The target is a bacterial DUF3601 domain-containing protein.

Target sequence: MPNSFTAFSLKPGQIYRVKAAFVDYDRKEHLVGETWRFVRYNFVPYDDGLTLYLEPLNEANGHRVIRLRCAPEDQEAIADHFSDFVEVMNPGSE

Starting nanobody, numbered sequentially along the chain: EVQLVESGGGTVQPGGSLRLSCEVSGTISSNPLYGWDRQAPGKQRELVATINIDGMTGYADSVKGRFAISRDKDKNTVYLEMNNLKPEDTAVYYCDVIWEDPEIGGVYQSWGQGTQVTVSS

Computed backbone of the complex, before any changes:
């Protein structure tokens, strides 16, 4: 059974891992194995701009971002089917 | 330097209401996202509500329909209106803001000192 979710339904505080590579609006590549804690998102509908704020797990300083422009010609399909690209870090627990 | 000062906490009975305030001062470089988090004793801090510069809001499932976040641009103050309070809402509530700094690069976050909310009979 699919456990699907969108980028808008990520859970703050939850740790995720990239399971399928994708490229964001800033043309940054997110490779399989990339891991972070989701902090929260900011959506600016005027620009269709979705920013995901992330914390690296191993320390340290600053947040990272993933930007997804939620338009058909950009990252709408990625944002709408985000569970195809990331997974909860410990999904096999139950 | 960004400073946040919370107020409005207190003790109420179950079913009661409180309004928290957060005065924000200092210079924010771009596009802030304001929020309220809470931390109960022995538990991890959790996100409660967010509001962005355009007024778009978000809520944790546990508070949706009971809490409302708002912002007064003139006073540069963020509010959390809490209704139908339950004992599990007992926590220290922190105001925070996340912003970006295009000059240095990166994303930054500041928190206030927190204000105690206690819900008990």
């Amino acid at each position: 059974m699919p456990n699907s979710f969108t980028a808008f339904s990520l859970k703050p505080g939850q740790i995720y891992r990239v399971k399928a590579a994708f490229v964001d609006y800033d043309r940054k590549e997110h490779l399989v194995g990339e891991t972070w804690r989701f902090v929260r998102y900011n959506f600016v509908p005027y620009d269709d701009g979705l920013t995901l704020y992330l914390e690296p797990l191993n320390e340290a300083n600053g947040h990272r971002v993933i930007r997804l422009r939620c338009a058909p010609e950009d990252q709408e399909a990625i944002a709408d089917h985000f569970s195809d690209f990331v997974e909860v870090m410990n999904p096999g627990s139950e | 330097e960004v400073q946040l000062v919370e107020s409005g906490g207190g003790t109420v009975q179950p079913g009661g209401s409180l309004r928290l305030s957060c005065e924000v001062s200092g210079t924010i470089s771009s596009n802030p996202l304001y929020g309220w988090d809470r931390q109960a004793p022995g538990k991890q801090r959790e996100l409660v509500a967010t509001i962005n510069i355009d007024g778009m809001t978000g809520y944790a499932d546990s508070v949706k329909g009971r809490f409302a976040i708002s912002r007064d641009k003139d006073k540069n103050t963020v509010y959390l209106e809490m209704n139908n309070l339950k004992p599990e809402d007992t926590a220290v509530y922190y105001c925070d803001v996340i912003w970006e700094d295009p000059e240095i690069g990166g994303v930054y976050q500041s928190w206030g000192q927190g204000t105690q909310v206690t819900v008990s009979s």

All structures and binding changes here come from computational prediction, not from measurement.

## Design 1

What would you expect if Val107Trp and Tyr108Glu were applied to the binder?

Result: Expect much stronger binding; this becomes the running best. In CDR3, Val107 touched the target's Tyr53 and His63. The larger tryptophan also reaches target Val39, Leu54, Glu55, Arg64 and Val65, and hydrogen-bonds to the backbone of Leu54 and Arg64. Position 108 makes no lasting contact either way, so the indole ring is the likelier cause, though it is not tested alone.

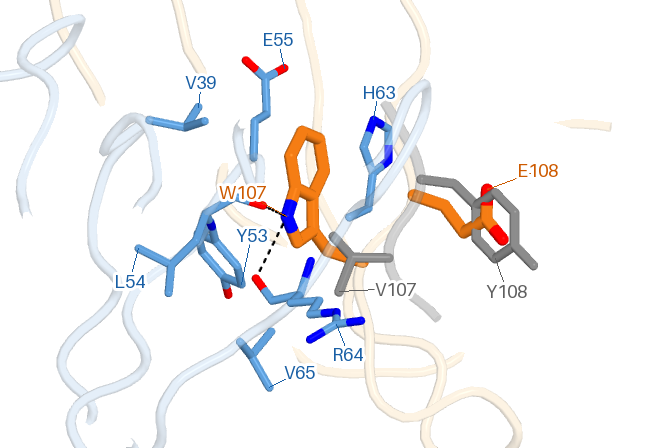
Val107Trp and Tyr108Glu near target Tyr53, Leu54 and Arg64, with old side chains gray, new ones orange and target residues blue. Here and below, any dashes link polar atoms that lie close in one sampled model; the description keeps to bonds found in a majority of the models.

## Design 2

How do Asn31Pro, Pro32Glu and Ile98Gly compare with the running best?

Result: They probably underperform it badly, and no reliable complex is predicted. The binder's CDR1 residues 31 and 32 only grazed the target, but CDR3 Ile98 lay against target Arg40 and Tyr53. Glycine removes that side chain, and moving a proline may reshape CDR1.

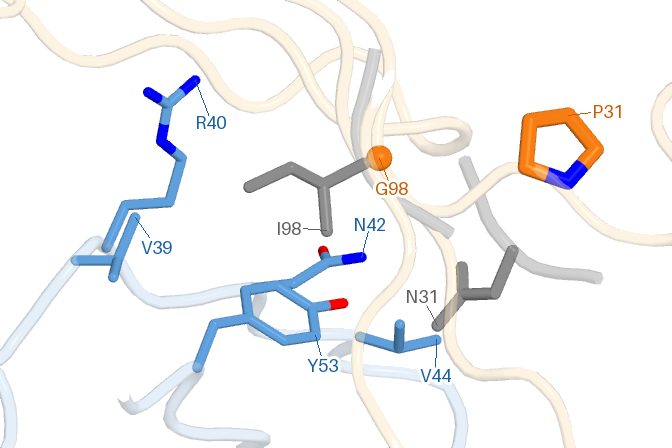
Ile98Gly and Asn31Pro, overlaid on the earlier pose, near target Arg40, Asn42 and Tyr53.

## Design 3

Does the Asp96Tyr, Trp107Ile variant bind more tightly than the running best?

Result: No, it is predicted to bind far less tightly, and its placement is uncertain. Tyrosine cannot keep the salt bridge from CDR3 Asp96 to target Arg40, and isoleucine lacks the binder tryptophan's broad ring and hydrogen-bond donor. Either loss could be responsible.

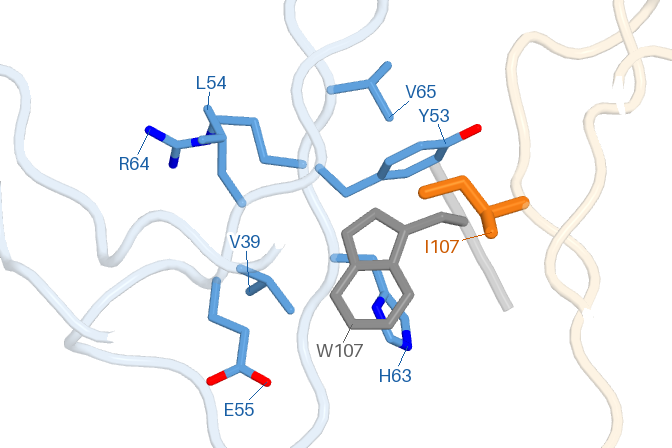
Trp107Ile beside target Tyr53, Leu54, His63 and Arg64.

## Design 4

What is the expected effect of Ile98Asp and Gln109Met?

Result: They are expected to diminish binding sharply, leaving no dependable pose. The binder's Gln109 only brushed target Arg40. Aspartate at 98 might seem a good partner for that arginine, but it replaces nonpolar contact with target Arg40 and Tyr53, and burying a charge there is probably costly.

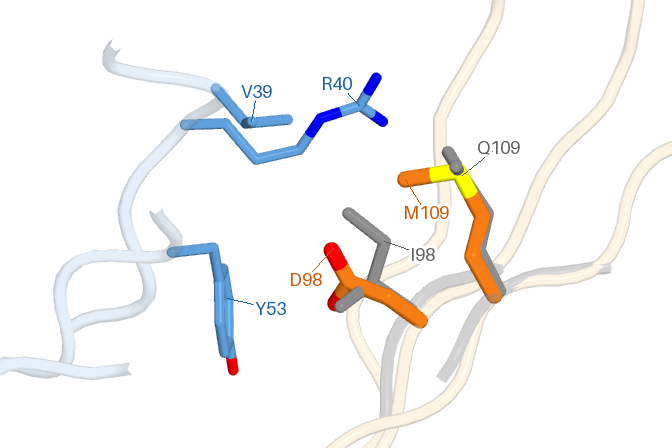
Ile98Asp and Gln109Met, overlaid on the earlier pose, near target Arg40 and Tyr53.

## Design 5

Would Asp96Trp, Ile98Met and Trp107Leu be a step backward?

Result: Yes, predicted binding worsens greatly, with no trustworthy docking. All three new binder residues are hydrophobic, but none can replace Asp96's charge pairing with target Arg40 or Trp107's side-chain hydrogen bonding. Nonpolar bulk alone seems insufficient.

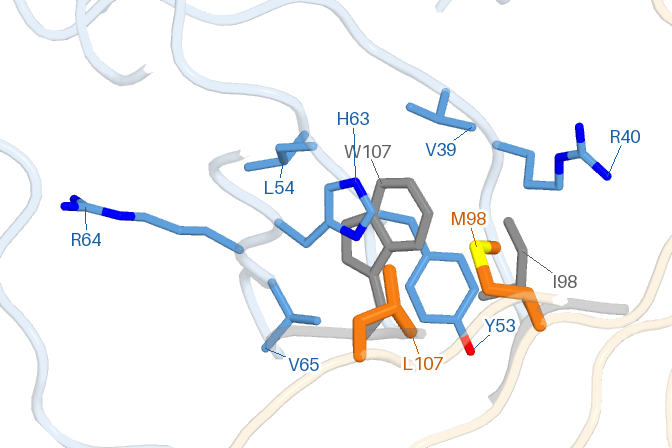
Trp107Leu and Ile98Met, overlaid on the earlier pose, near target Arg40, Tyr53 and His63.

## Design 6

What would you expect from Ile98Met with Trp107Pro?

Result: Expect much weaker binding. The binder's Met98 keeps contact with target Arg40 and Tyr53 and adds His63. Pro107, however, touches only target Tyr53, His63 and Val65, and makes none of the tryptophan's hydrogen bonds. The binder's Leu33 and Glu100 also lose their hold on Tyr53. New contacts from CDR2 to target Phe43 and Pro45 apparently do not compensate.

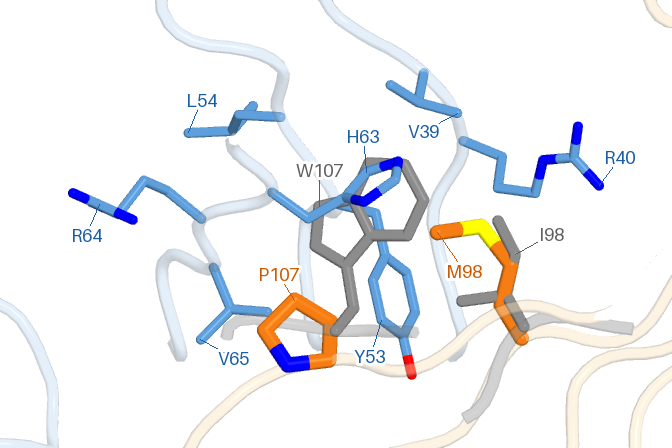
Trp107Pro and Ile98Met near target Arg40, Tyr53, His63 and Val65.

## Design 7

How do Pro32Asp, Thr50Ser and Gly106Ala affect the binder?

Result: The variant probably falls far below the running best, and the prediction cannot settle on a pose. All three original binder residues, one in each CDR, made only glancing contact, so the contacts do not explain this loss.

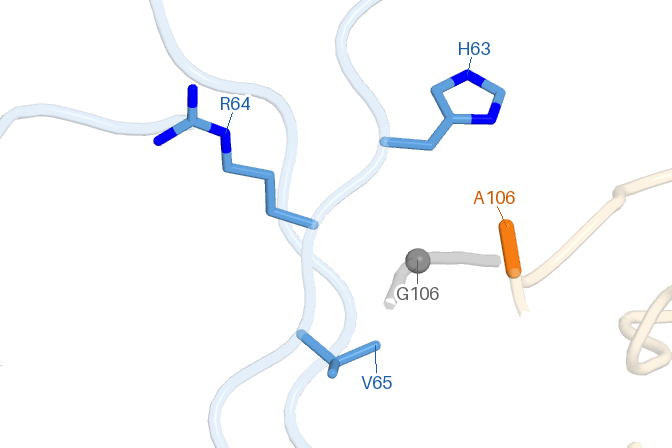
Gly106Ala, overlaid on the earlier pose, near target His63, Arg64 and Val65.

## Design 8

Does the Asp54Asn, Gly105Tyr, Gly106Asp variant bind more tightly?

Result: No, it is predicted to bind about as tightly, so the running best stays. The binder's two CDR3 glycines only skimmed the target. Tyr105 now rests on target Asp26 and Lys28 and forms a backbone hydrogen bond with Val65, while Asp106 meets target His63. Binder position 54 remains marginal. Extra contacts do not guarantee a net gain.

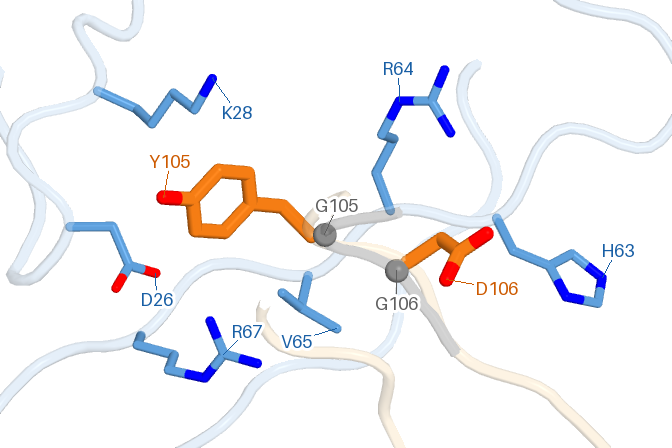
Gly105Tyr and Gly106Asp near target Asp26, Lys28, His63 and Val65.

## Design 9

What is the expected effect of Asn31Gln, Asn52Glu and Gln109Glu?

Result: Binding is expected to drop steeply, with no credible complex. Of these binder residues, only CDR2 Asn52 was firmly engaged, hydrogen-bonding to target Asn42 and the backbone of Phe43. Glutamate is longer and its side chain cannot donate a hydrogen bond, making it the leading suspect.

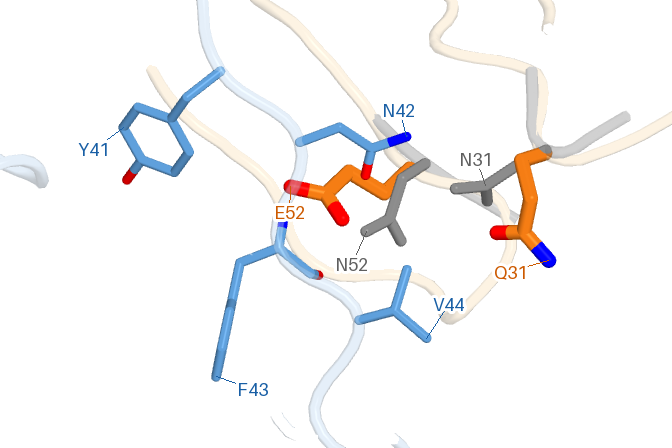
Asn52Glu and Asn31Gln, overlaid on the earlier pose, near target Asn42 and Phe43.

## Design 10

Would Ile98Asp with Trp107Val be a step backward?

Result: Yes, a large one in the prediction, and the binder's position becomes uncertain. Both original binder residues leaned on target Tyr53. Making one charged and shrinking the other probably strips away much of that ring's nonpolar cover.

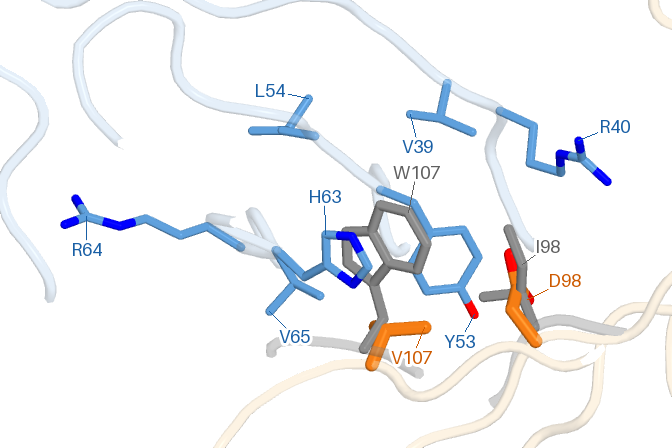
Trp107Val and Ile98Asp, overlaid on the earlier pose, near target Arg40, Tyr53 and His63.

## Design 11

What would you expect from Thr50Asp, Asp54Phe and Gly106Arg?

Result: Expect stronger binding, probably; this is the new running best. In CDR2, Phe54 settles onto target Val44 and Pro45, a nonpolar patch that aspartate hardly reached. The binder's Arg106 forms a salt bridge with target Glu59, although it also approaches the like-charged Arg64. Binder position 50 still makes little contact. Both the ring and the charge pair may help.

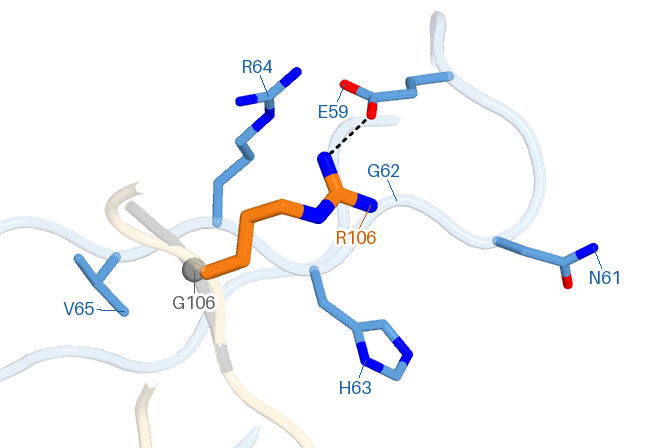
Gly106Arg near target Glu59, His63 and Arg64.

## Design 12

How do Asn52Leu and Glu100Gln compare with the running best?

Result: They probably underperform it by a wide margin, with no reliable pose. Leucine cannot make binder Asn52's hydrogen bonds to target Asn42 and Phe43. CDR3 Glu100 hydrogen-bonded to target Tyr53 and paired with Arg67; neutral glutamine could keep the first but not the salt bridge.

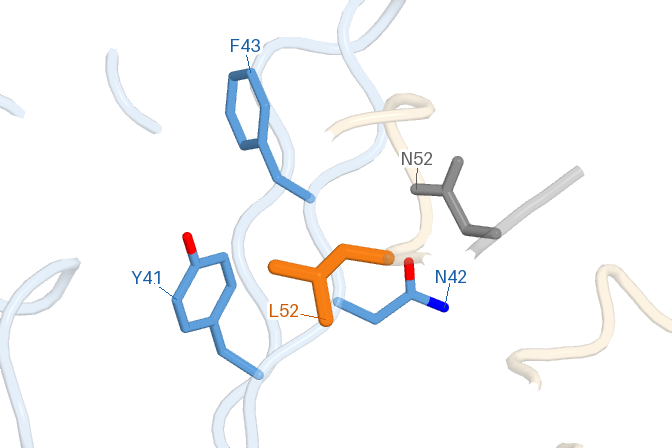
Asn52Leu, overlaid on the earlier pose, near target Tyr41, Asn42 and Phe43.

## Design 13

Does the Asn31Val, Ile98Val, Arg106His variant bind more tightly?

Result: No, less tightly, according to the prediction. The binder's Val31 keeps a backbone hydrogen bond to target Asn42 and adds contact with Val44, and Val98 still meets target Arg40 and Tyr53. But His106 trades the salt bridge with target Glu59 for contact with His63, and binder Leu33 slips off Tyr53. These losses may outweigh the addition.

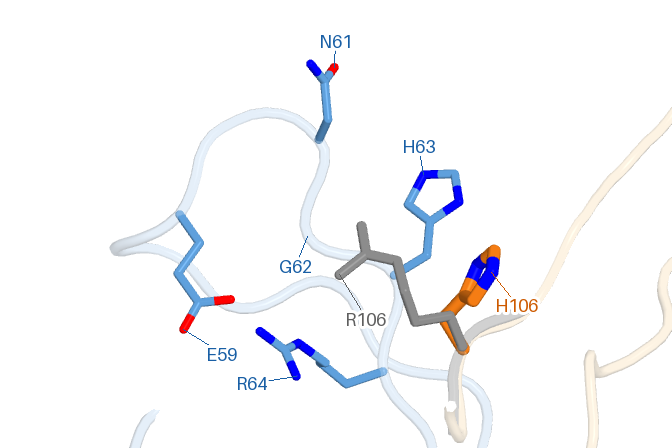
Arg106His near target Glu59, His63 and Arg64.

## Design 14

What is the expected effect of Phe54Arg, Arg106Gln and Gln109Trp?

Result: They are expected to diminish binding greatly. The binder's Arg54 hydrogen-bonds to target Tyr46 but gives up phenylalanine's contact with Val44 and Pro45, and Gln106 loses the salt bridge to target Glu59. Binder Trp109 gains contact with target Val39, apparently too little in return.

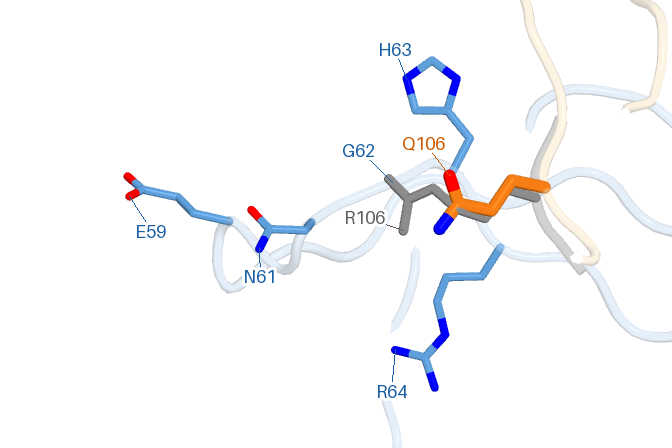
Arg106Gln near target Glu59, His63 and Arg64.

## Design 15

Would Asn31Ser with Asp50Leu be a step backward?

Result: Yes, predicted binding is far worse, and no dependable complex emerges. The binder's Asn31 bonded to target Asn42 through its backbone, which serine could also do, and binder Asp50 only grazed target Arg40 and Tyr41. The contacts offer no clear explanation.

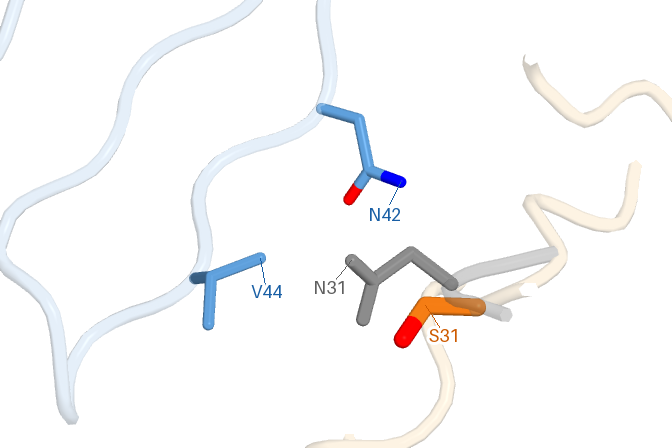
Asn31Ser, overlaid on the earlier pose, near target Asn42 and Val44.

## Design 16

What would you expect from Asp50Thr, Arg106Trp and Trp107Val?

Result: Expect much weaker binding. The binder's Val107 touches only target Tyr53 and Arg64 and loses the hydrogen bonds. Trp106 finds no stable contact and forfeits the pairing with target Glu59. Binder Thr50 stays peripheral, and Leu33 loses target Tyr53. A tryptophan one position along does not seem to substitute for Trp107.

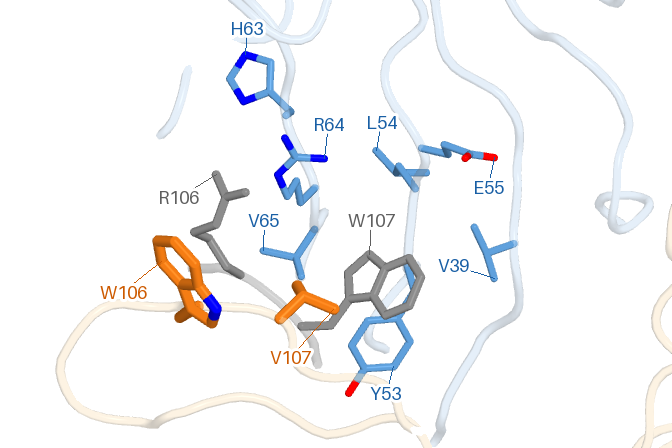
Trp107Val and Arg106Trp near target Tyr53, His63 and Arg64.

## Design 17

How do Pro102Ile, Ile104Leu and Gly105Tyr affect the binder?

Result: The variant probably outperforms the running best, and replaces it. The binder's Ile102 and Leu104 scarcely reach the target. Tyr105 turns glycine's glancing contacts into packing against target Asp26 and Lys28, with a backbone hydrogen bond to Val65. It is the plausible contributor, but the same contacts brought no net gain in Design 8, so the accompanying residues appear to matter.

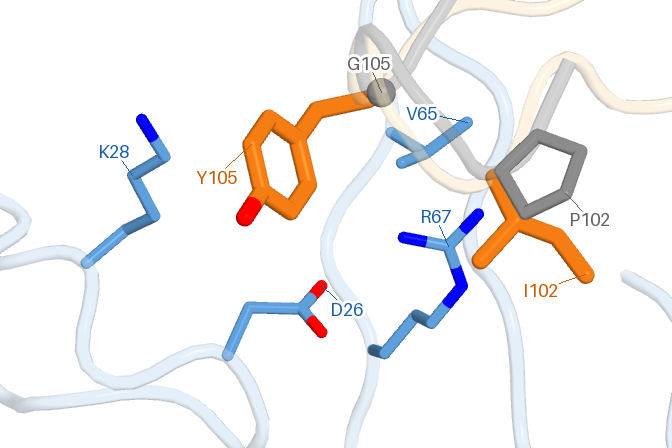
Gly105Tyr and Pro102Ile near target Asp26, Lys28, Val65 and Arg67.

## Design 18

Does the Leu33Gly, Ile98Leu variant bind more tightly?

Result: No, it is predicted to bind less tightly. The binder's Leu98 preserves contact with target Arg40 and Tyr53, but CDR1 Gly33 loses leucine's contacts with target Arg40, Asn42 and Tyr53. Binder Glu100 also loses its hydrogen bond to Tyr53. The gap left by glycine is the likelier cause.

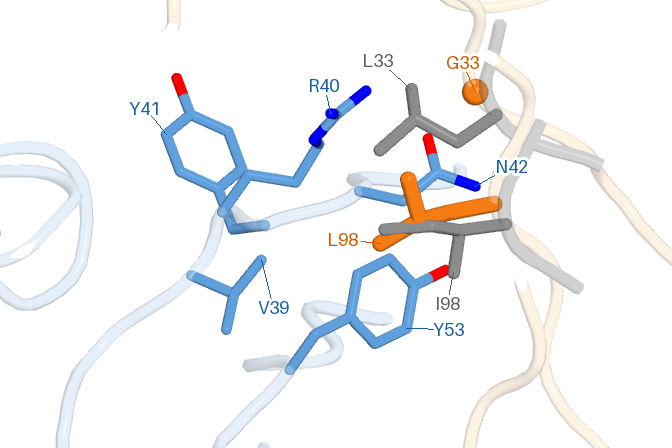
Ile98Leu and Leu33Gly near target Arg40, Asn42 and Tyr53.

## What the predictions favor

The overall best is Design 17, which carries the mutations of Designs 1, 11 and 17. Its interface is confidently modelled, and its predicted binding is far better than the starting nanobody's.

Final sequence: EVQLVESGGGTVQPGGSLRLSCEVSGTISSNPLYGWDRQAPGKQRELVADINIFGMTGYADSVKGRFAISRDKDKNTVYLEMNNLKPEDTAVYYCDVIWEDIELYRWEQSWGQGTQVTVSS

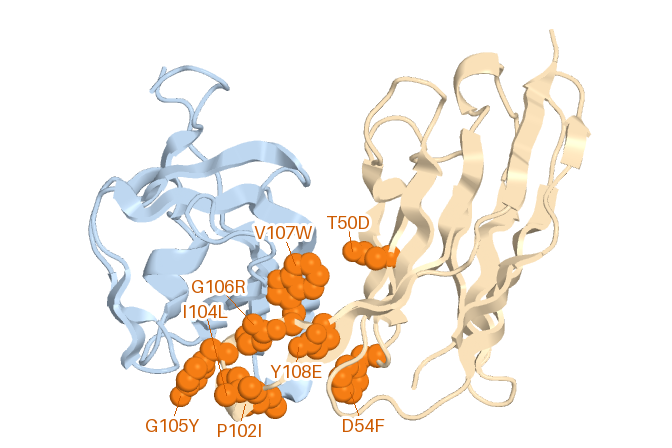
The final complex, with the target pale blue, the binder pale orange and side chains that differ from the start as orange spheres.

The predictions favor a binder built around the target's Arg40 and Tyr53. Binder Asp37 and Asp96 pair with the arginine, while nonpolar Leu33 and Ile98 cover both residues and Glu100 hydrogen-bonds to target Thr51 and Tyr53. Beside them, binder position 107 favors tryptophan, which combines a broad ring with hydrogen bonds to the target's backbone.

Around this core, the predictions favor a short polar amide at binder position 52 for target Asn42 and Phe43, an aromatic ring at 54 for target Val44, Pro45 and Tyr46, and possibly tyrosine at 105 for target Asp26 and Lys28. Arginine at binder position 106 fares well, but its salt bridge to target Glu59 is absent from the final model, so its role is uncertain.

Variants that shrink binder Trp107 or Leu33, remove Asp96's charge, put aspartate or glycine at 98, or replace Asn52 all have weaker predicted binding. Those changes are best avoided, though each was tested only alongside other mutations.